Designing an antibody Fv against a MerR-type helix-turn-helix protein

The target was an HTH merR-type domain-containing protein from Acrocarpospora pleiomorpha: MSGAAEVVGWTIEEAAALLDPPMTAEEIRALVLVFALHPTGHRRGGRGRPAPTYDQAELLRAHAAAVTIRAGHPLVPAPRIDPIS

The starting binder was an antibody Fv: VH: EVQLVESGAEVKKPGASVKVSCKASGYILRKSVVHWVRQAPGQRLEWMGWIIPHDGKTKYSQKFQDRVTITRDTSASTAYMELSSLRSEDTAIYYCARLLGVNSLLPSSSNAKLKMYWGQGTLVTVSS VL: QSALTQPASVSGSPGQSITISCTGTSSDVGDLDAVSWFQQHPGKAPKLMLYDVSVRASGVSSRFSGSKSGNTASLTISGLQAEDEADYYCSSGSIIDLGVFGGGTKLTVL

Structure prediction before any mutation:
């Protein structure tokens, strides 16, 4: 009955698996907070709790902005990725 | 155009192991999810597990977790599925399926729908 | 344990609409927006048609639509065409976490 357009939502874990350039789930969680993204729905999560989903287009825009800022200035301090060097 | 080419058919004896490869060609984004799914003759599809090639993280179905190992070689754009302790009921076609990620910097990304690419399938026959 | 129930077969004539059901539990279907649908022609690999209940995969015709009510997900194919004749499988998992598959439904176009 409703003619509403398809709404594509991603959980943070799905975004971490699928977004390029790569970001960790923790970095994407920070994006959600920084860009004030609101959940659009829920999907299966760990330990029986539903995981919130976020609008794909908004996530992509936030991700693109963050990657562009990171190329000039990091949004957050770089994690210690090279523990040996 | 993405293409997935799996290794050739295998004939194995019970108790052996098999390792099926899945090589991607064409344009491949850094992020993707590679699933392994099998189908015994006349039977339903069975999900075996996945790997995220970028970091090597895996998840296995409970049915197969004791016998399956999924790996990758990022330099060769190839994922592998190894199934050990083969039995006759492991006779099936083994498919890889790659779910491509989305590059947020590309102009069309905001309208992207996900797409899954499949290998041609690898028949593994387990017989004495 | 969790099994998804699909009808073994359905049939329709060219131009008609048909619906394929996929019934599970509240934990498999009812409480989640995670059902996927796959089409498989004889001798071919499966093809992802829908994910997240109702989202069409890239390149999939708008004749394919999905919905969910209670513990039952439905795939609807409108304007049936001969090439729609295939096996159809539902899955209770998300696109990245494919879970349990249904037994499959053979669609015949008469």

Binder residues are marked HC (heavy chain) or LC (light chain), and unmarked residues belong to the target. Numbering runs sequentially along each chain and follows no antibody scheme. All structures and binding effects here were computed, not measured.

The site centred on a helix bearing E14, A17 and L18, the following loop from L19 to P22, and a second helix bearing Q56, L60, H63, A64 and V67. In the starting model, CDR-H3 made backbone hydrogen bonds with L18 and D20 through HC V102 and HC S104, and lay against the second helix. HC K31, HC I52 and HC H54 covered the surface around A17 and P22. The light chain met E14 and L18 through LC I96, and formed salt bridges from LC D52 to R43 and from LC R56 to E6. Each variant was made from, and compared with, the best design so far, called the baseline.

1. With HC I28T, recognition of the target was predicted to improve. Neither the isoleucine nor the smaller, polar threonine at this CDR-H1 position kept a lasting contact with the target, so the contacts did not explain the gain. The variant became the baseline.

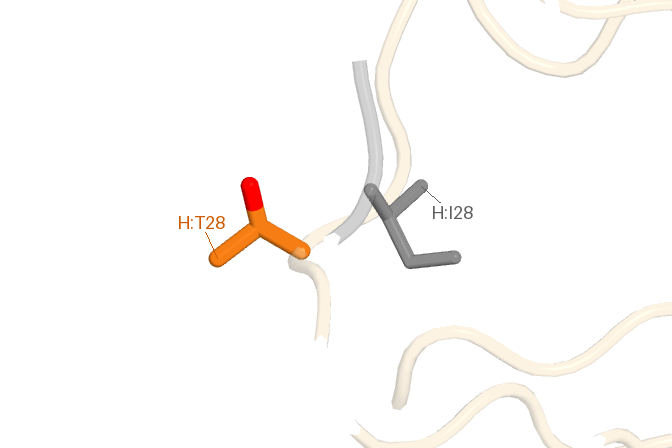
HC I28T, with the old binder overlaid on the new pose, the old side chain gray and the new one orange; target residues, blue in close-ups, are too distant to appear. These views use one predicted model apiece and draw its polar contacts as dashes; the text follows the consensus of the predictions, so the two can differ.

2. The computed effect of HC K31L, LC D33K and LC Y51D on binding was strongly negative. HC K31 in CDR-H1 had hydrogen-bonded to the backbone of A16 and L19 and rested on A17 and D20. LC D33 in CDR-L1 had grazed H42, R43 and R44, while the framework residue LC Y51 had no stable contact. The variant could not be placed reliably on the target. Leucine cannot donate a side-chain hydrogen bond, and lysine beside two arginines may be repelled, but neither cause was isolated. The baseline stayed.

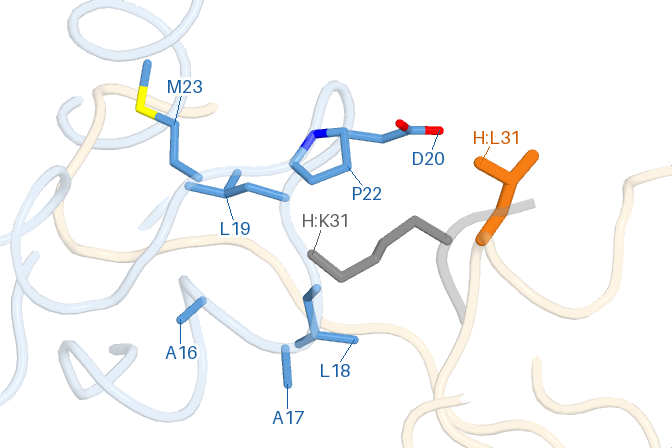
HC K31L, overlaid on the earlier pose, beside target residues A16 to D20, P22 and M23.

3. Predicted binding after HC L100G, LC S27G and LC Y51W was greatly reduced. HC position 100 in CDR-H3 still brushed L18, LC position 27 in CDR-L1 lost a faint contact with G46, and the new tryptophan reached V8. The binder shifted, gaining contacts with L18 and D20 but parting HC K31 from A16 and A17, and HC L105 from P21. A looser CDR-H3 or the bulkier ring may have caused the move. The mutations were dropped.

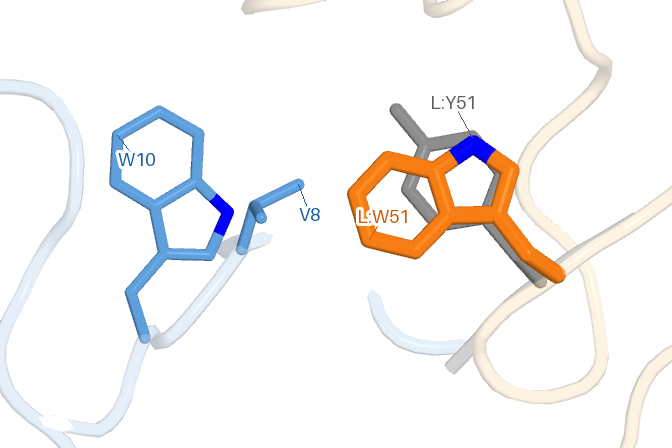
LC Y51W with target residues V8 and W10.

4. For LC G30E, modelled affinity was severely compromised. The CDR-L1 glycine had no regular contact, and the glutamate only skimmed R44, without a salt bridge. The pose changed: HC L114 met L18 and LC D31 met R44, while HC K31 left A17, HC L105 left P21 and HC S110 left A57. Glycine allows unusual backbone angles, so replacing it may have reshaped the loop in a way that suited this baseline poorly. The variant was set aside.

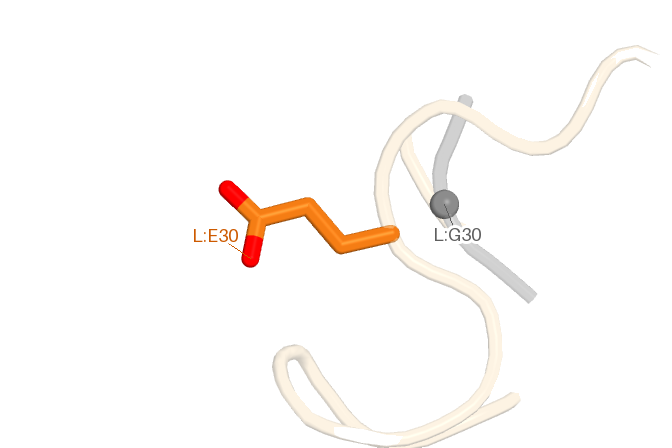
LC G30E, with no target residue near enough to be drawn.

5. In this binder, HC L100M, HC S104A and HC L114M were predicted to reduce binding sharply. All lay in CDR-H3, where the leucines had made only glancing contacts around L18. HC S104 had sat against L60, H63 and A64, hydrogen-bonding to H63 and pairing its backbone with that of D20. Loss of its hydroxyl was a plausible cause, although no dependable pose emerged and the methionines may have contributed. The baseline was kept.

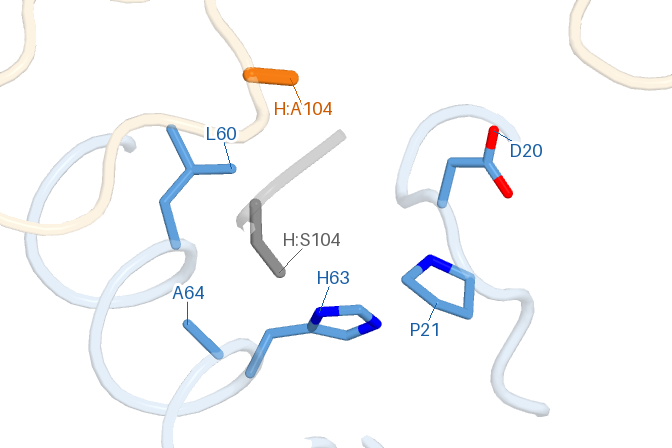
HC S104A, overlaid on the earlier pose, among target residues D20, P21, L60, H63 and A64.

6. Carrying HC S104N, LC D33E and LC D52K, the Fv was expected to be a much weaker binder than the baseline. LC D52 in CDR-L2 had formed the salt bridge with R43, and lysine would turn that attraction into repulsion. Asparagine may also have crowded the serine's niche beside H63, whereas LC D33E preserved the charge near R43. Without a trustworthy pose these remained inferences, and none of the mutations was kept.

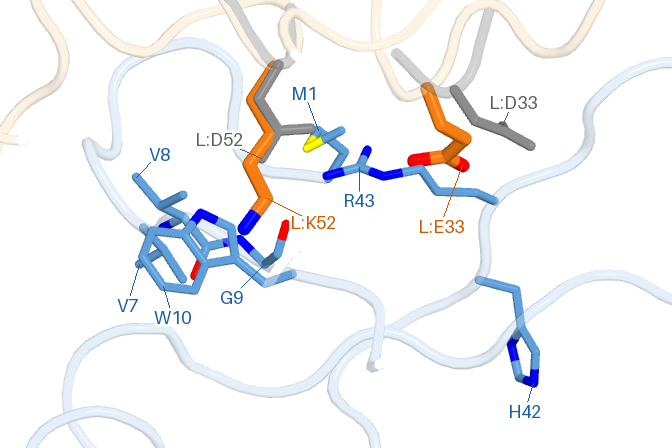
LC D52K and LC D33E, overlaid on the earlier pose, with target residues including V8, W10, H42 and R43.

7. With HC R30T, recognition was predicted to deteriorate. The CDR-H1 arginine had lightly touched D20, and the threonine lightly touched P22 instead. As the binder moved, neighbouring HC K31 lost its hydrogen bond to A16 and its contact with A17. A long, positive side chain near the acidic D20 may have helped to position this loop. The arginine was retained.

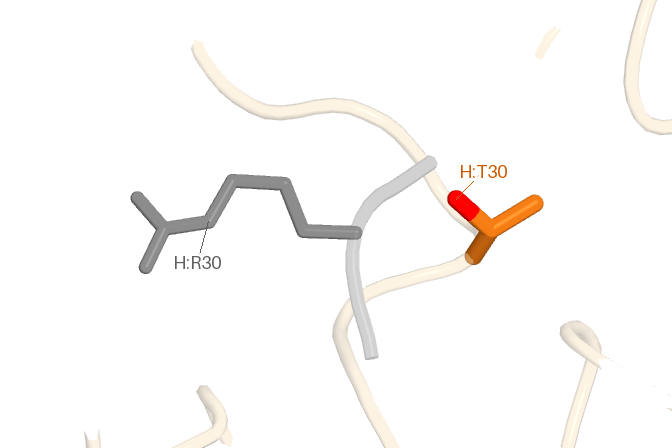
HC R30T, with the old binder overlaid on the new pose and no target residue within drawing range.

8. The modelled effect of LC S94A on binding was negative. This CDR-L3 serine had hydrogen-bonded to E14 and leaned on R43, and alanine scarcely reached either. New contacts from HC L114 to L18 and from LC D33 to R43 and R44 apparently did not compensate. As a lone mutation, it suggested that the hydroxyl was a useful partner for the E14 carboxylate. The serine stayed.

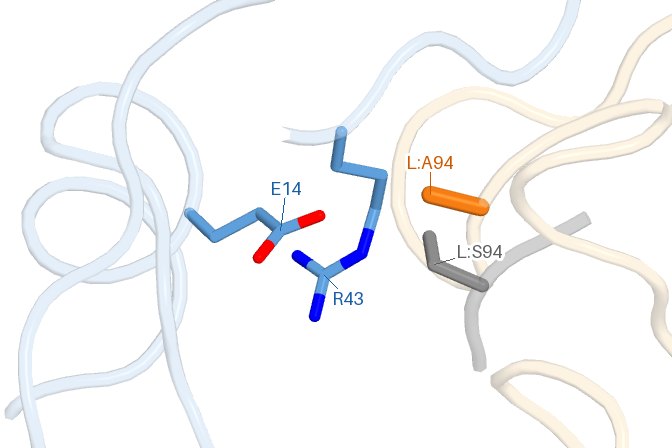
LC S94A with target residues E14 and R43.

9. Computed binding after LC D33L was greatly reduced. Where the aspartate had only grazed H42, R43 and R44, leucine settled against R44. Elsewhere HC L114 gained L18 and HC L105 lost P21. A negative charge can attract a basic patch without close contact, and that attraction was probably worth more than the added hydrophobic packing. The baseline was unchanged.

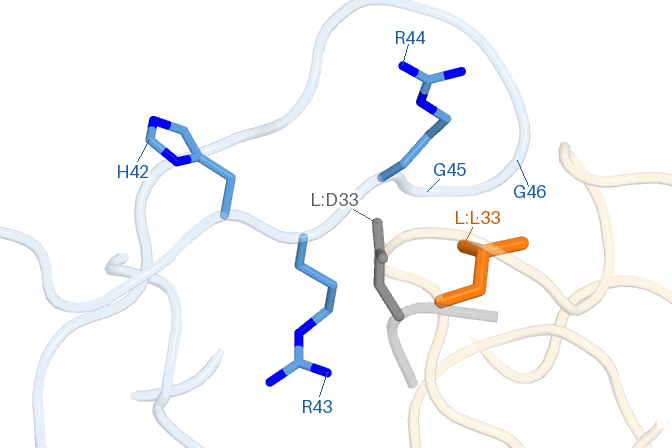
LC D33L beside the target stretch from H42 to G46.

10. For HC R30N, HC L105R and LC S94Y, predicted affinity was severely compromised. HC L105 in CDR-H3 had occupied a nonpolar patch of P21, A64 and V67, an unlikely home for arginine. The other mutations removed the positive charge near D20 and put a large ring where serine had bonded to E14. The variant had no convincing pose, and any of the three could have been responsible. All were discarded.

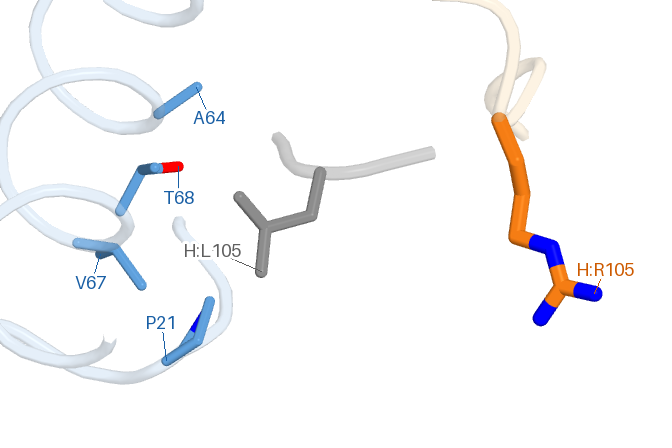
HC L105R, overlaid on the earlier pose, with target residues P21, A64, V67 and T68.

11. In this binder, HC I52L, HC L99I and HC G101K were predicted to boost binding. HC position 52 in CDR-H2 stayed on A17, and HC position 99 in CDR-H3 eased away from L18. The glycine had hardly reached L18, but HC K101 lay along L18, L19 and D20. Lysine's long hydrocarbon stem and positive tip plausibly suited two leucines followed by an aspartate, though it was never tested alone.

The pose shifted, adding a backbone hydrogen bond from HC S109 to Q56 and bringing HC L114 onto L18 and LC D33 onto R43. HC K31 let go of A16 and A17, and HC L105 of P21, so those losses alone could not account for the earlier setbacks. This variant became the baseline.

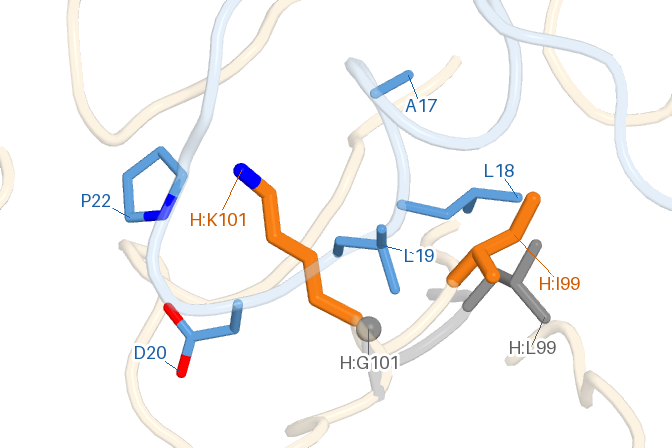
HC G101K and HC L99I with target residues A17, L18, L19, D20 and P22.

12. Carrying HC S104R, LC S54A and LC G93A, the Fv was expected to bind far more weakly than the baseline. LC S54 in CDR-L2 and LC G93 in CDR-L3 had made only marginal contacts, with E6 and G45 respectively. Arginine was probably too large for the space HC S104 had filled among D20, L60, H63 and A64. However, no reliable pose was found, and the light-chain mutations could not be excluded. The baseline stood.

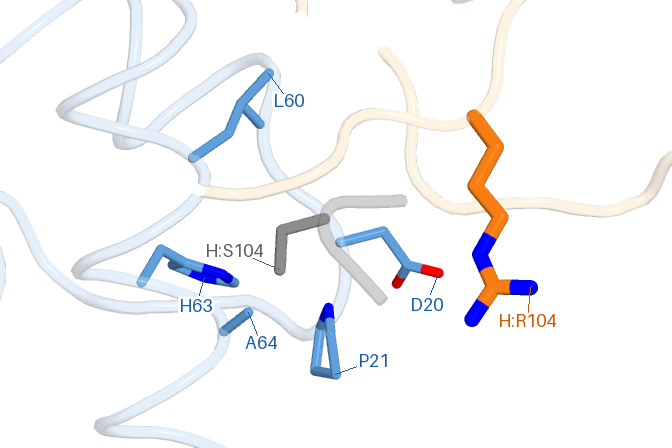
HC S104R, overlaid on the earlier pose, among target residues D20, P21, L60, H63 and A64.

13. With HC K115P, recognition was predicted to continue essentially unaltered. Neither residue at this CDR-H3 position engaged the target consistently. HC S109 and HC A112 lost their backbone hydrogen bonds to Q56, and HC S110 left A57, which suggested that this edge of the interface contributed little. The proline was not carried forward.

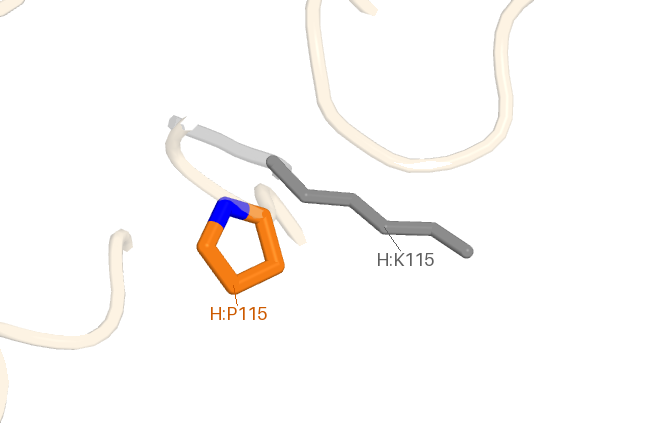
HC K115P, with no target residue close enough to show.

14. The computed effect of HC S109P on binding was roughly neutral. The serine's backbone hydrogen bond to Q56 disappeared, and the CDR-H3 proline found no lasting partner. HC L105 regained P21 and HC N111 met V8, while LC D33 left R44. Either these changes balanced or the bond to Q56 was dispensable. The baseline remained.

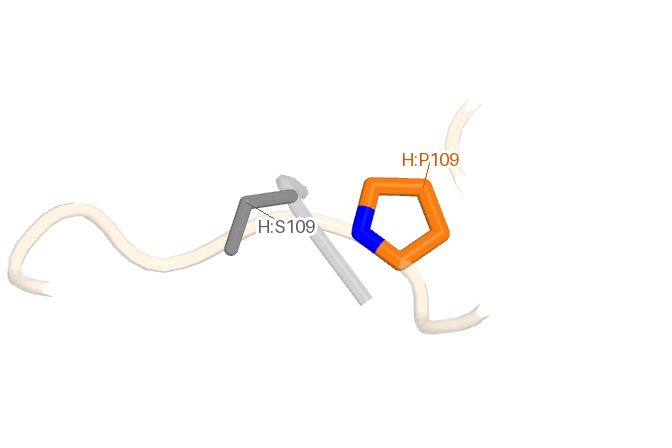
HC S109P, with the old binder overlaid on the new pose and no target residue near enough to appear.

15. Predicted binding after HC L100P, HC P107V and LC G30E was improved. In CDR-H3, HC position 100 had no stable contact before or after, and HC V107 newly brushed L60. LC E30 skimmed R44, where glycine had skimmed R44 and G46. HC S104 gained a hydrogen bond to the backbone of A64, while HC S109 lost its bond to Q56 and HC S110 left A57. Relocating a proline may have seated the loop better. LC G30E had been strongly unfavourable alone in variant 4, so its effect either depended on context or was outweighed here. All three mutations were kept.

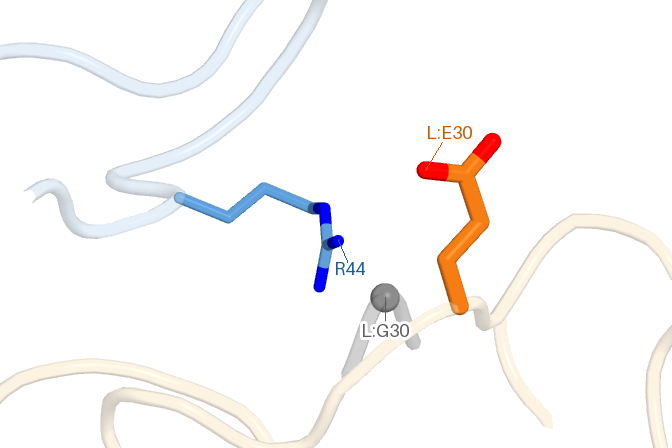
LC G30E with target residue R44, the old binder overlaid on the new pose.

Variant 15 was the best design overall, combining HC I28T, HC I52L, HC L99I, HC L100P, HC G101K, HC P107V and LC G30E. It was predicted to bind far better than the start, with moderate confidence in the modelled interface.

Final sequence: VH: EVQLVESGAEVKKPGASVKVSCKASGYTLRKSVVHWVRQAPGQRLEWMGWILPHDGKTKYSQKFQDRVTITRDTSASTAYMELSSLRSEDTAIYYCARIPKVNSLLVSSSNAKLKMYWGQGTLVTVSS VL: QSALTQPASVSGSPGQSITISCTGTSSDVEDLDAVSWFQQHPGKAPKLMLYDVSVRASGVSSRFSGSKSGNTASLTISGLQAEDEADYYCSSGSIIDLGVFGGGTKLTVL

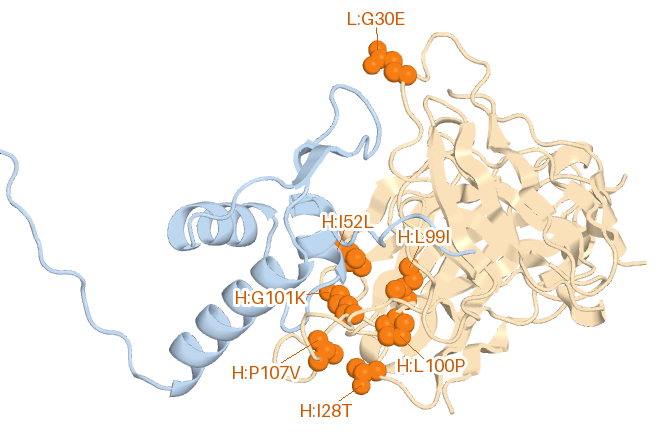
The final complex, with the target pale blue, the binder pale orange and the side chains that differ from the start as orange spheres.

Against this target, the predictions favoured a CDR-H3 that paired its backbone with L18 and D20 through HC V102 and HC S104. Small, hydrogen-bonding serine appeared to suit HC position 104: every variant replacing it fared far worse, though each carried other mutations. Nonpolar side chains covered the nonpolar surface, with HC V102 on W10, HC L105 on A64, HC L52 on A17, and HC L114 and LC I96 on L18. Long, positive side chains were favoured around D20, at HC positions 30, 31 and 101, although only the first was tested alone.

On the light chain, the predictions favoured acidic residues at LC positions 33 and 52, facing the basic patch around R43, and serine over alanine at LC position 94 near E14. Contacts with Q56 and A57 seemed expendable. The changes to avoid, on this evidence, were bulk at HC position 104, charge at HC position 105, and hydrophobic or positive replacements for the aspartates facing R43.